Q: The target is a TfoX N-terminal domain-containing protein from Alphaproteobacteria, possibly a single domain of it.

Target sequence: MAQPWLNELSELVEGLTGSGVDREKITCKHFFSGAAAYVGGQIFMSLSPAGLALKLPEVDCVTLMADGGKPLKYFAKSPVKKGYVVLPDKVGKDNEQLHGWISRSLGHVDQTITNAKEIS

Starting minibinder: SELEKYLAELDRIIEEVKSLGPSDDADITIAFILSLKALAEDKDMLRKFLAMAKDNAAFARREGNKPFESIFKRLYDITLKLINQ

Predicted complex (target, then binder):
Amino acid sequence: MAQPWLNELSELVEGLTGSGVDREKITCKHFFSGAAAYVGGQIFMSLSPAGLALKLPEVDCVTLMADGGKPLKYFAKSPVKKGYVVLPDKVGKDNEQLHGWISRSLGHVDQTITNAKEIS
Amino acid sequence: SELEKYLAELDRIIEEVKSLGPSDDADITIAFILSLKALAEDKDMLRKFLAMAKDNAAFARREGNKPFESIFKRLYDITLKLINQ
Repeated sequence: MAQPWLNELSELVEGLTGSGVDREKITCKHFFSGAAAYVGGQIFMSLSPAGLALKLPEVDCVTLMADGGKPLKYFAKSPVKKGYVVLPDKVGKDNEQLHGWISRSLGHVDQTITNAKEIS
Repeated sequence: SELEKYLAELDRIIEEVKSLGPSDDADITIAFILSLKALAEDKDMLRKFLAMAKDNAAFARREGNKPFESIFKRLYDITLKLINQ
């Protein structure tokens, strides 16, 4: 079950080539009944039976929920995970929109790590 | 009761996960345990969660993540024991 999710998520990350995303910073790992993508040790994206979810600023989560997205619950009966949104199906099927939102999520999470490293 | 012992052990494991410090892995592990608590009388769902715990213990072992390997092994063992009541 988790094996197909990891392969699919890894292929999605590989497909970000040429989008300005530094794929070398992204690690995909098995994650319960699915897979998760990490940057700097932090999850920014997950793929599972719950759907494809992104960690985003609240305003972006609100935007996507108004467009058919859903709150993320990791497991049956677990709390809603704040700061995440499950993408609408129509966004997931439109590569341009999908890659745009993934890049925004990565930038959101990666920004804290970049600021801490301080570029000389 | 066995159910009460199970729920108490889950609470102890939550505190152990918290003692590792905040992280995304800690958050989702606590969410997993909270689901186990909510589903403790639903054996069919517990069997699905048991499989997830086993897979995650194996994954933590492969990554050298000994604290989380131990946590998932313990979650597996106590949940299996409860199912077999």

All structures and binding effects here are computed predictions, not measurements.

Is Ser35Thr likely to make the binder stickier toward the target?

A: No, likely much less sticky. The binder's Ser35, in helix 2, hydrogen-bonds to the backbone of target loop residues Ala76 and Ser78. Threonine bonds to Ser78 and rests against target Phe75, but gives up the Ala76 bond. Its extra methyl may crowd the loop.

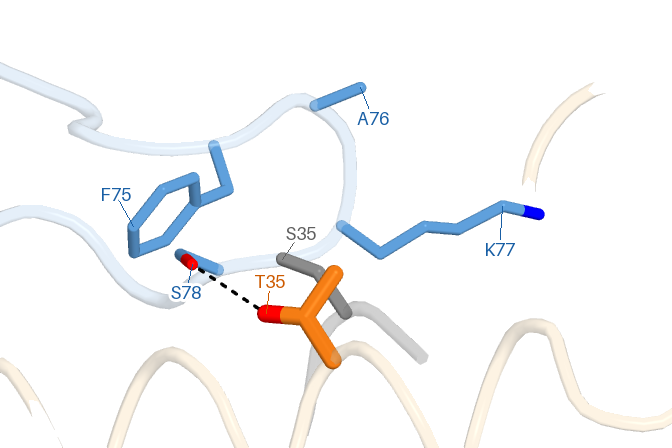
Ser35Thr beside target Phe75, Ala76, Lys77 and Ser78, with the old side chain gray, the new one orange and target residues blue. Dashes in these pictures mark polar contacts in a single prediction; only those that persist from model to model count as bonds in the text.

Q: Is this binder improved by Glu63Asp?

A: It appears not; predicted binding worsens. Neither acid at this helix 3 position keeps steady contact with the target, so the contacts don't explain the loss.

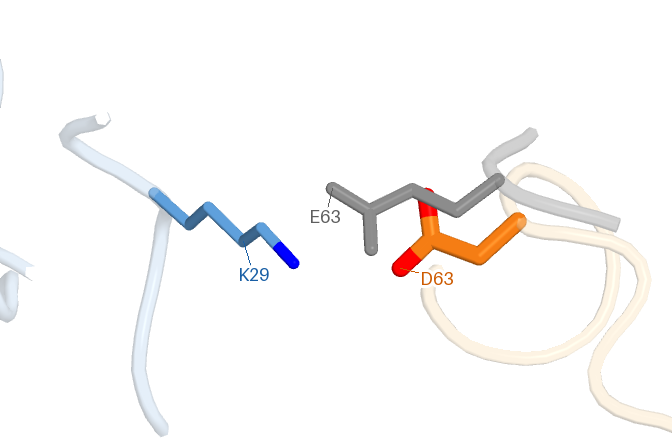
Glu63Asp with target Lys29.

Q: Does the Ser35Met variant weaken or strengthen the association with the target?

A: It is predicted to weaken it greatly, and no reliable binding arrangement emerges. Methionine lacks the hydroxyl that bonds to the target's backbone. Both replacements are bulkier than serine, suggesting that space here is tight.

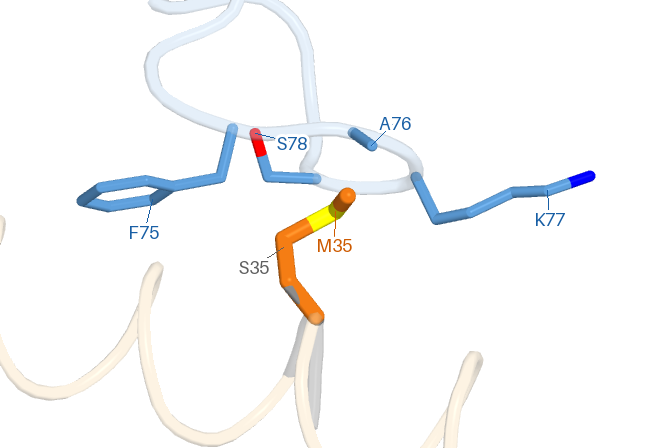
Ser35Met laid onto the earlier design's pose, with target Phe75, Ala76, Lys77 and Ser78.

Q: Is Asp27Glu likely to make the binder stickier?

A: Yes, likely stickier. Both acids form a salt bridge from helix 2 to target Lys81, but glutamate's longer reach may let the helix settle better. Binder Asp24 gains a hydrogen bond to target Tyr38, and the backbone of binder Ala31 gains one to target Ser78. Target Phe32 trades contact with the binder's own Phe32 for contact with Asp25. Glu27 is carried forward.

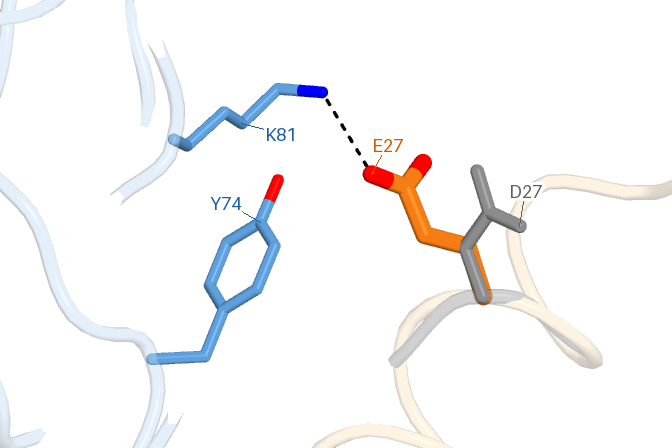
Asp27Glu with target Tyr74 and Lys81, the old binder laid onto the new pose.

Q: Is the binder improved by Ile28Val, Ala38Val and Leu39Lys together?

A: It appears not; predicted binding worsens sharply, and the complex cannot be modelled with confidence. In the best design so far, Ile28 nestles against target Phe32, Tyr74 and Phe75, while Ala38 and Leu39 lie against target Lys77. Shrinking residue 28 could leave a gap, and Lys39 could repel Lys77, but no change is isolated.

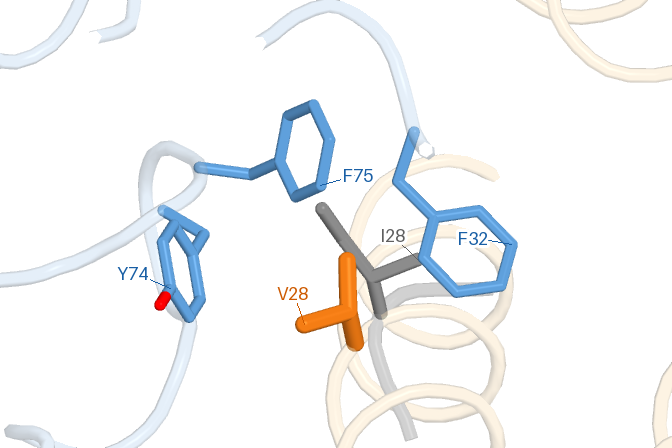
Ile28Val with target Phe32, Tyr74 and Phe75.

Q: Does combining Asp25Asn, Ala31Ser and Leu36Val, all in helix 2, weaken or strengthen the association?

A: It strengthens it in the predictions. Asp25 only leaned on target Phe32, whereas Asn25 also meets target Phe31 and hydrogen-bonds to the Phe32 backbone. Ser31 keeps alanine's contact with target Phe75 but loses those with Tyr74 and Ser78. Residue 36 has no lasting target contact either way. This step cannot divide the credit, and all three changes are kept.

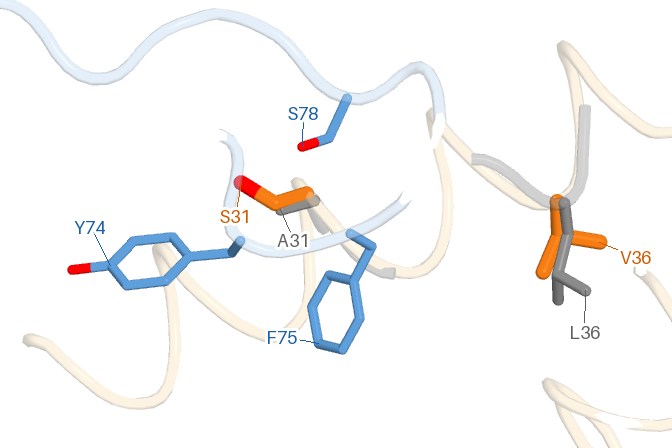
Ala31Ser and Leu36Val with target Tyr74, Phe75 and Ser78.

Q: Is Glu41Lys likely to make the binder stickier?

A: No, likely about unchanged. Neither side chain in this binder loop steadily touches the target, which may be why reversing the charge matters little. Glu41 stays.

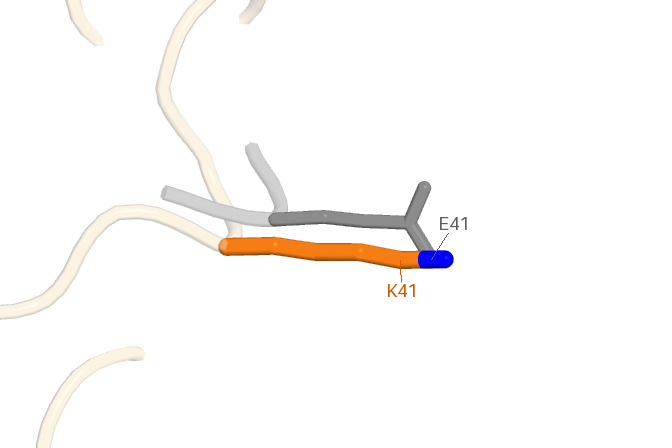
Glu41Lys, with no target residue close enough to be drawn.

Q: Is the binder improved by Asn25Asp, which restores the starting residue?

A: It appears not; predicted binding worsens greatly. Aspartate hydrogen-bonds to target Tyr38 in place of binder Asp24, and abandons target Phe31 and Phe32. Asparagine's neutral amide can donate a hydrogen bond and probably suits these aromatic surroundings better than a charge. This step shows that Asn25 matters in its own right.

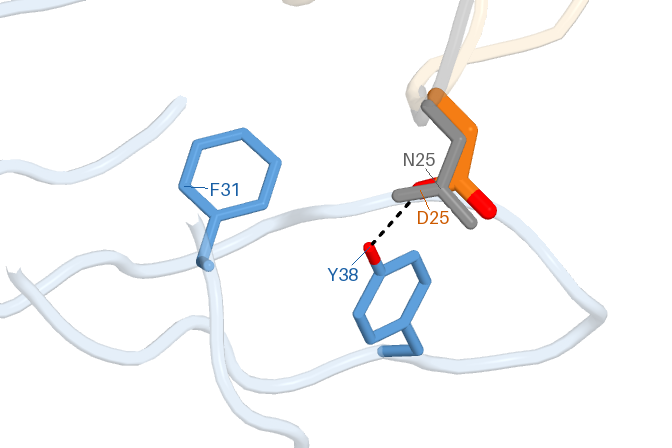
Asn25Asp with target Phe31 and Tyr38, the old binder laid onto the new pose.

Q: Does Phe68Trp weaken or strengthen the association?

A: The prediction is a large weakening. Binder Phe68, in helix 4, touches target Phe32, while tryptophan finds no stable contact. Binder Asn25 also loses its hold on that target residue, so the larger ring may distort the space around it.

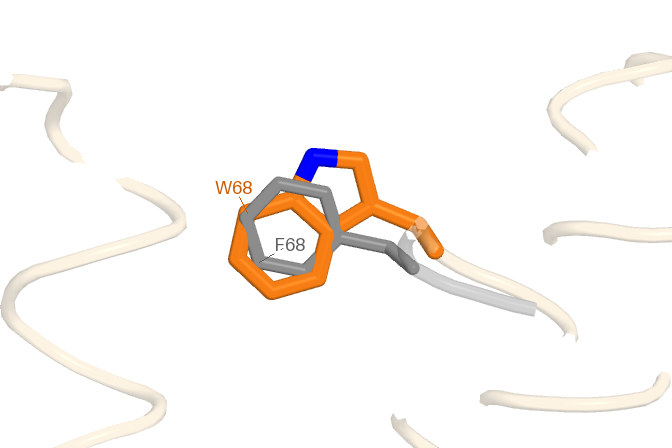
Phe68Trp, the old binder laid onto the new pose, with no target residue close enough to be drawn.

Q: Is Phe72Val likely to make the binder stickier?

A: No, likely far less sticky. Binder Phe72 is another helix 4 ring against target Phe32, and valine seems too short to reach it. Binder Ser35 also loses its bond to the backbone of target Ser78.

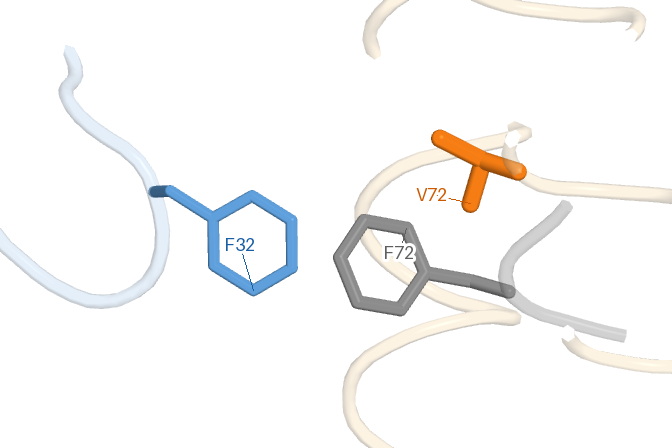
Phe72Val with target Phe32.

Q: Is the binder improved by Ile28Tyr, Phe32Tyr and Phe49Tyr together?

A: It appears not; modelled binding is much worse. Tyr28 keeps isoleucine's aromatic neighbours, and the other two tyrosines still meet target Phe75. However, binder Asp24, Asn25 and Ser35 lose hydrogen bonds to target Tyr38 and the backbones of Phe32 and Ala76, respectively. Added bulk or buried hydroxyls may be responsible, though no single change can be blamed.

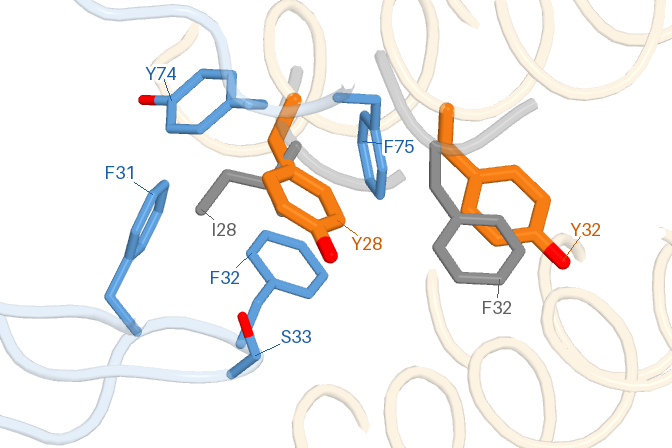
Ile28Tyr and Phe32Tyr with target Phe31, Phe32, Ser33, Tyr74 and Phe75.

Q: Does Phe49His weaken or strengthen the association?

A: It is expected to strengthen it. Phenylalanine in helix 3 presses on target Phe75, whereas histidine only grazes Phe75 and Ala76. Binder Ser35 shifts its hydrogen bonding from the backbone of target Ala76 and Ser78 to that of Lys77, and the backbone of binder Ser31 bonds to Ser78. The smaller, polar ring may let this loop reseat, although histidine's own contacts don't explain the gain. His49 joins the best design so far.

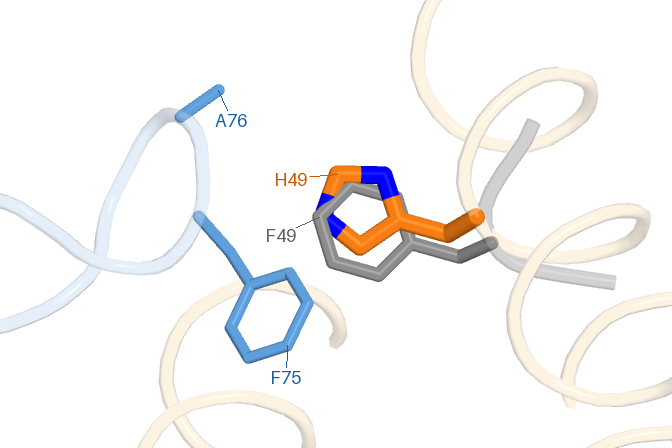
Phe49His with target Phe75 and Ala76.

Q: Is His49Leu likely to make the binder stickier?

A: No, likely much less sticky, with no dependable model of the complex. Histidine only brushes target Phe75 and Ala76, so lost contact is a poor explanation. Since phenylalanine also supports a complex, a flat ring may fit here better than a branched chain.

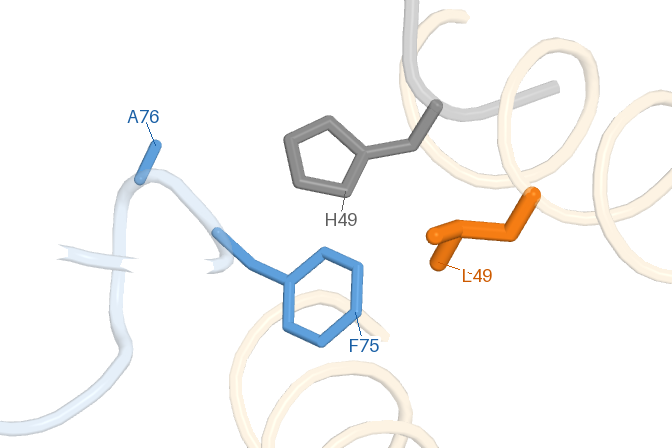
His49Leu with target Phe75 and Ala76.

Q: Is the binder improved by Ile28Thr, Leu34Val and Asp55Ile together?

A: It appears not; predicted binding drops steeply. Thr28 remains among the target's rings and adds a hydrogen bond to target Lys81. But Val34 only skims target Pro79, where leucine made firm contact, and Ile55 in helix 3 cannot keep aspartate's hydrogen bond to target Gln3. Binder Asp24 also leaves target Tyr38. Any of these could contribute.

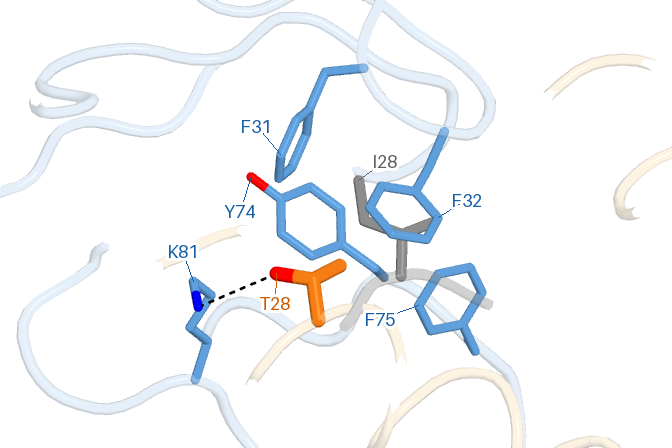
Ile28Thr with target Phe31, Phe32, Tyr74, Phe75 and Lys81.

Q: Does combining Thr29Phe, Leu34Glu and Leu39Asp weaken or strengthen the association?

A: It weakens it greatly in the predictions. Phe29 presses on target Phe32, which threonine hardly reached, and Asp39 adds a salt bridge to target Lys77. Yet Glu34 loses leucine's contact with target Pro79, the binder shifts position, and its Asp24 and Asn25 part from target Tyr38 and Phe31, respectively. The new contacts apparently cannot offset the combined disruption.

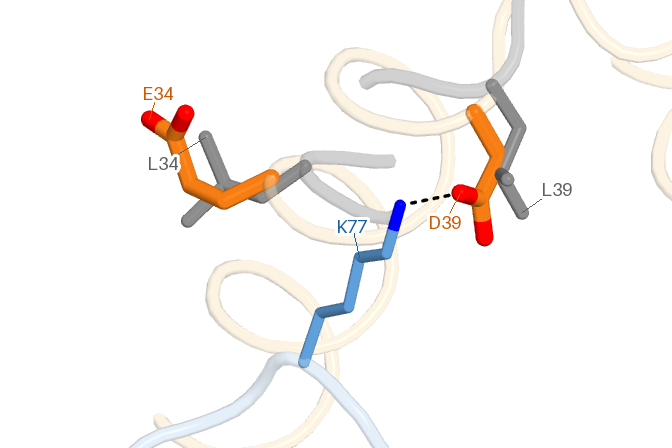
Leu39Asp and Leu34Glu with target Lys77, the old binder laid onto the new pose.

Q: Are Leu39Phe, Phe59Thr and Phe68Met together likely to make the binder stickier?

A: No, likely far less sticky. Phe39 touches target Ala76 as well as Lys77. However, Phe59 in helix 3 lay against target His30 and Phe32, while threonine scarcely reaches His30, and Met68 loses contact with target Phe32. Binder Asp24 swaps target Tyr38 for Lys81 and Tyr84. Removing rings around target Phe32 is a plausible cause, though the changes are not separated.

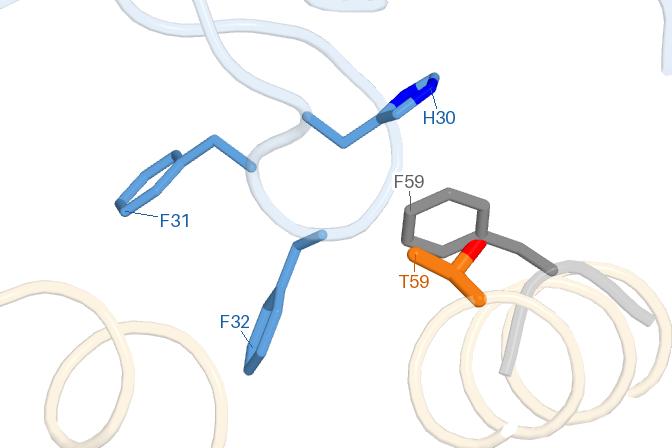
Phe59Thr with target His30, Phe31 and Phe32.

Q: Which design is best overall?

A: The one carrying Asp25Asn, Asp27Glu, Ala31Ser, Leu36Val and Phe49His. Its interface is modelled confidently, and it is predicted to bind far better than the start.

Final sequence: SELEKYLAELDRIIEEVKSLGPSDNAEITISFILSVKALAEDKDMLRKHLAMAKDNAAFARREGNKPFESIFKRLYDITLKLINQ

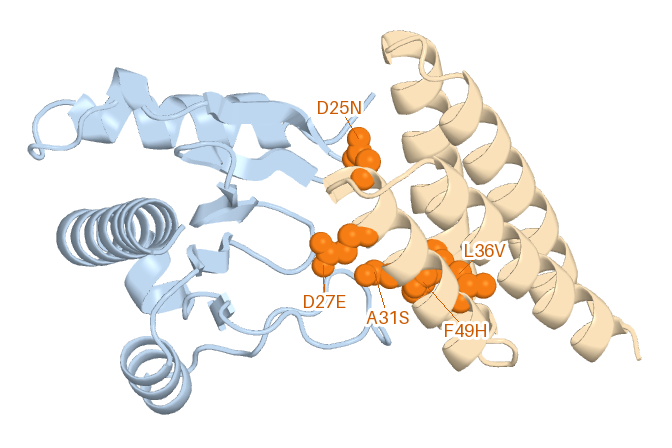
The final complex, with the target pale blue, the binder pale orange and side chains that differ from the start as orange spheres.

Q: What does this target want from a binder?

A: The predictions favor a close, largely nonpolar fit around the target's Phe32 and Phe75. Binder Ile28 touches both. Binder Phe59, Phe68 and Phe72 surround target Phe32, while the binder's Phe32 and Met52 meet Phe75. Binder Leu34 covers target Pro79, and Ala38 and Leu39 flank target Lys77.

Among the binder's polar residues, they favor a neutral amide at 25, glutamate at 27 for target Lys81, a small serine at 35 for the loop backbone, and histidine at 49. Binder Asp24's bond to target Tyr38 also looks worth preserving, since it disappears in many weaker variants.

They disfavor aspartate at binder positions 25 and 63, bulkier residues at 35, leucine at 49, tryptophan at 68 and valine at 72. Replacing Ile28, Leu34 or Leu39 also fares poorly, but only alongside other changes, so the case for keeping each is less certain.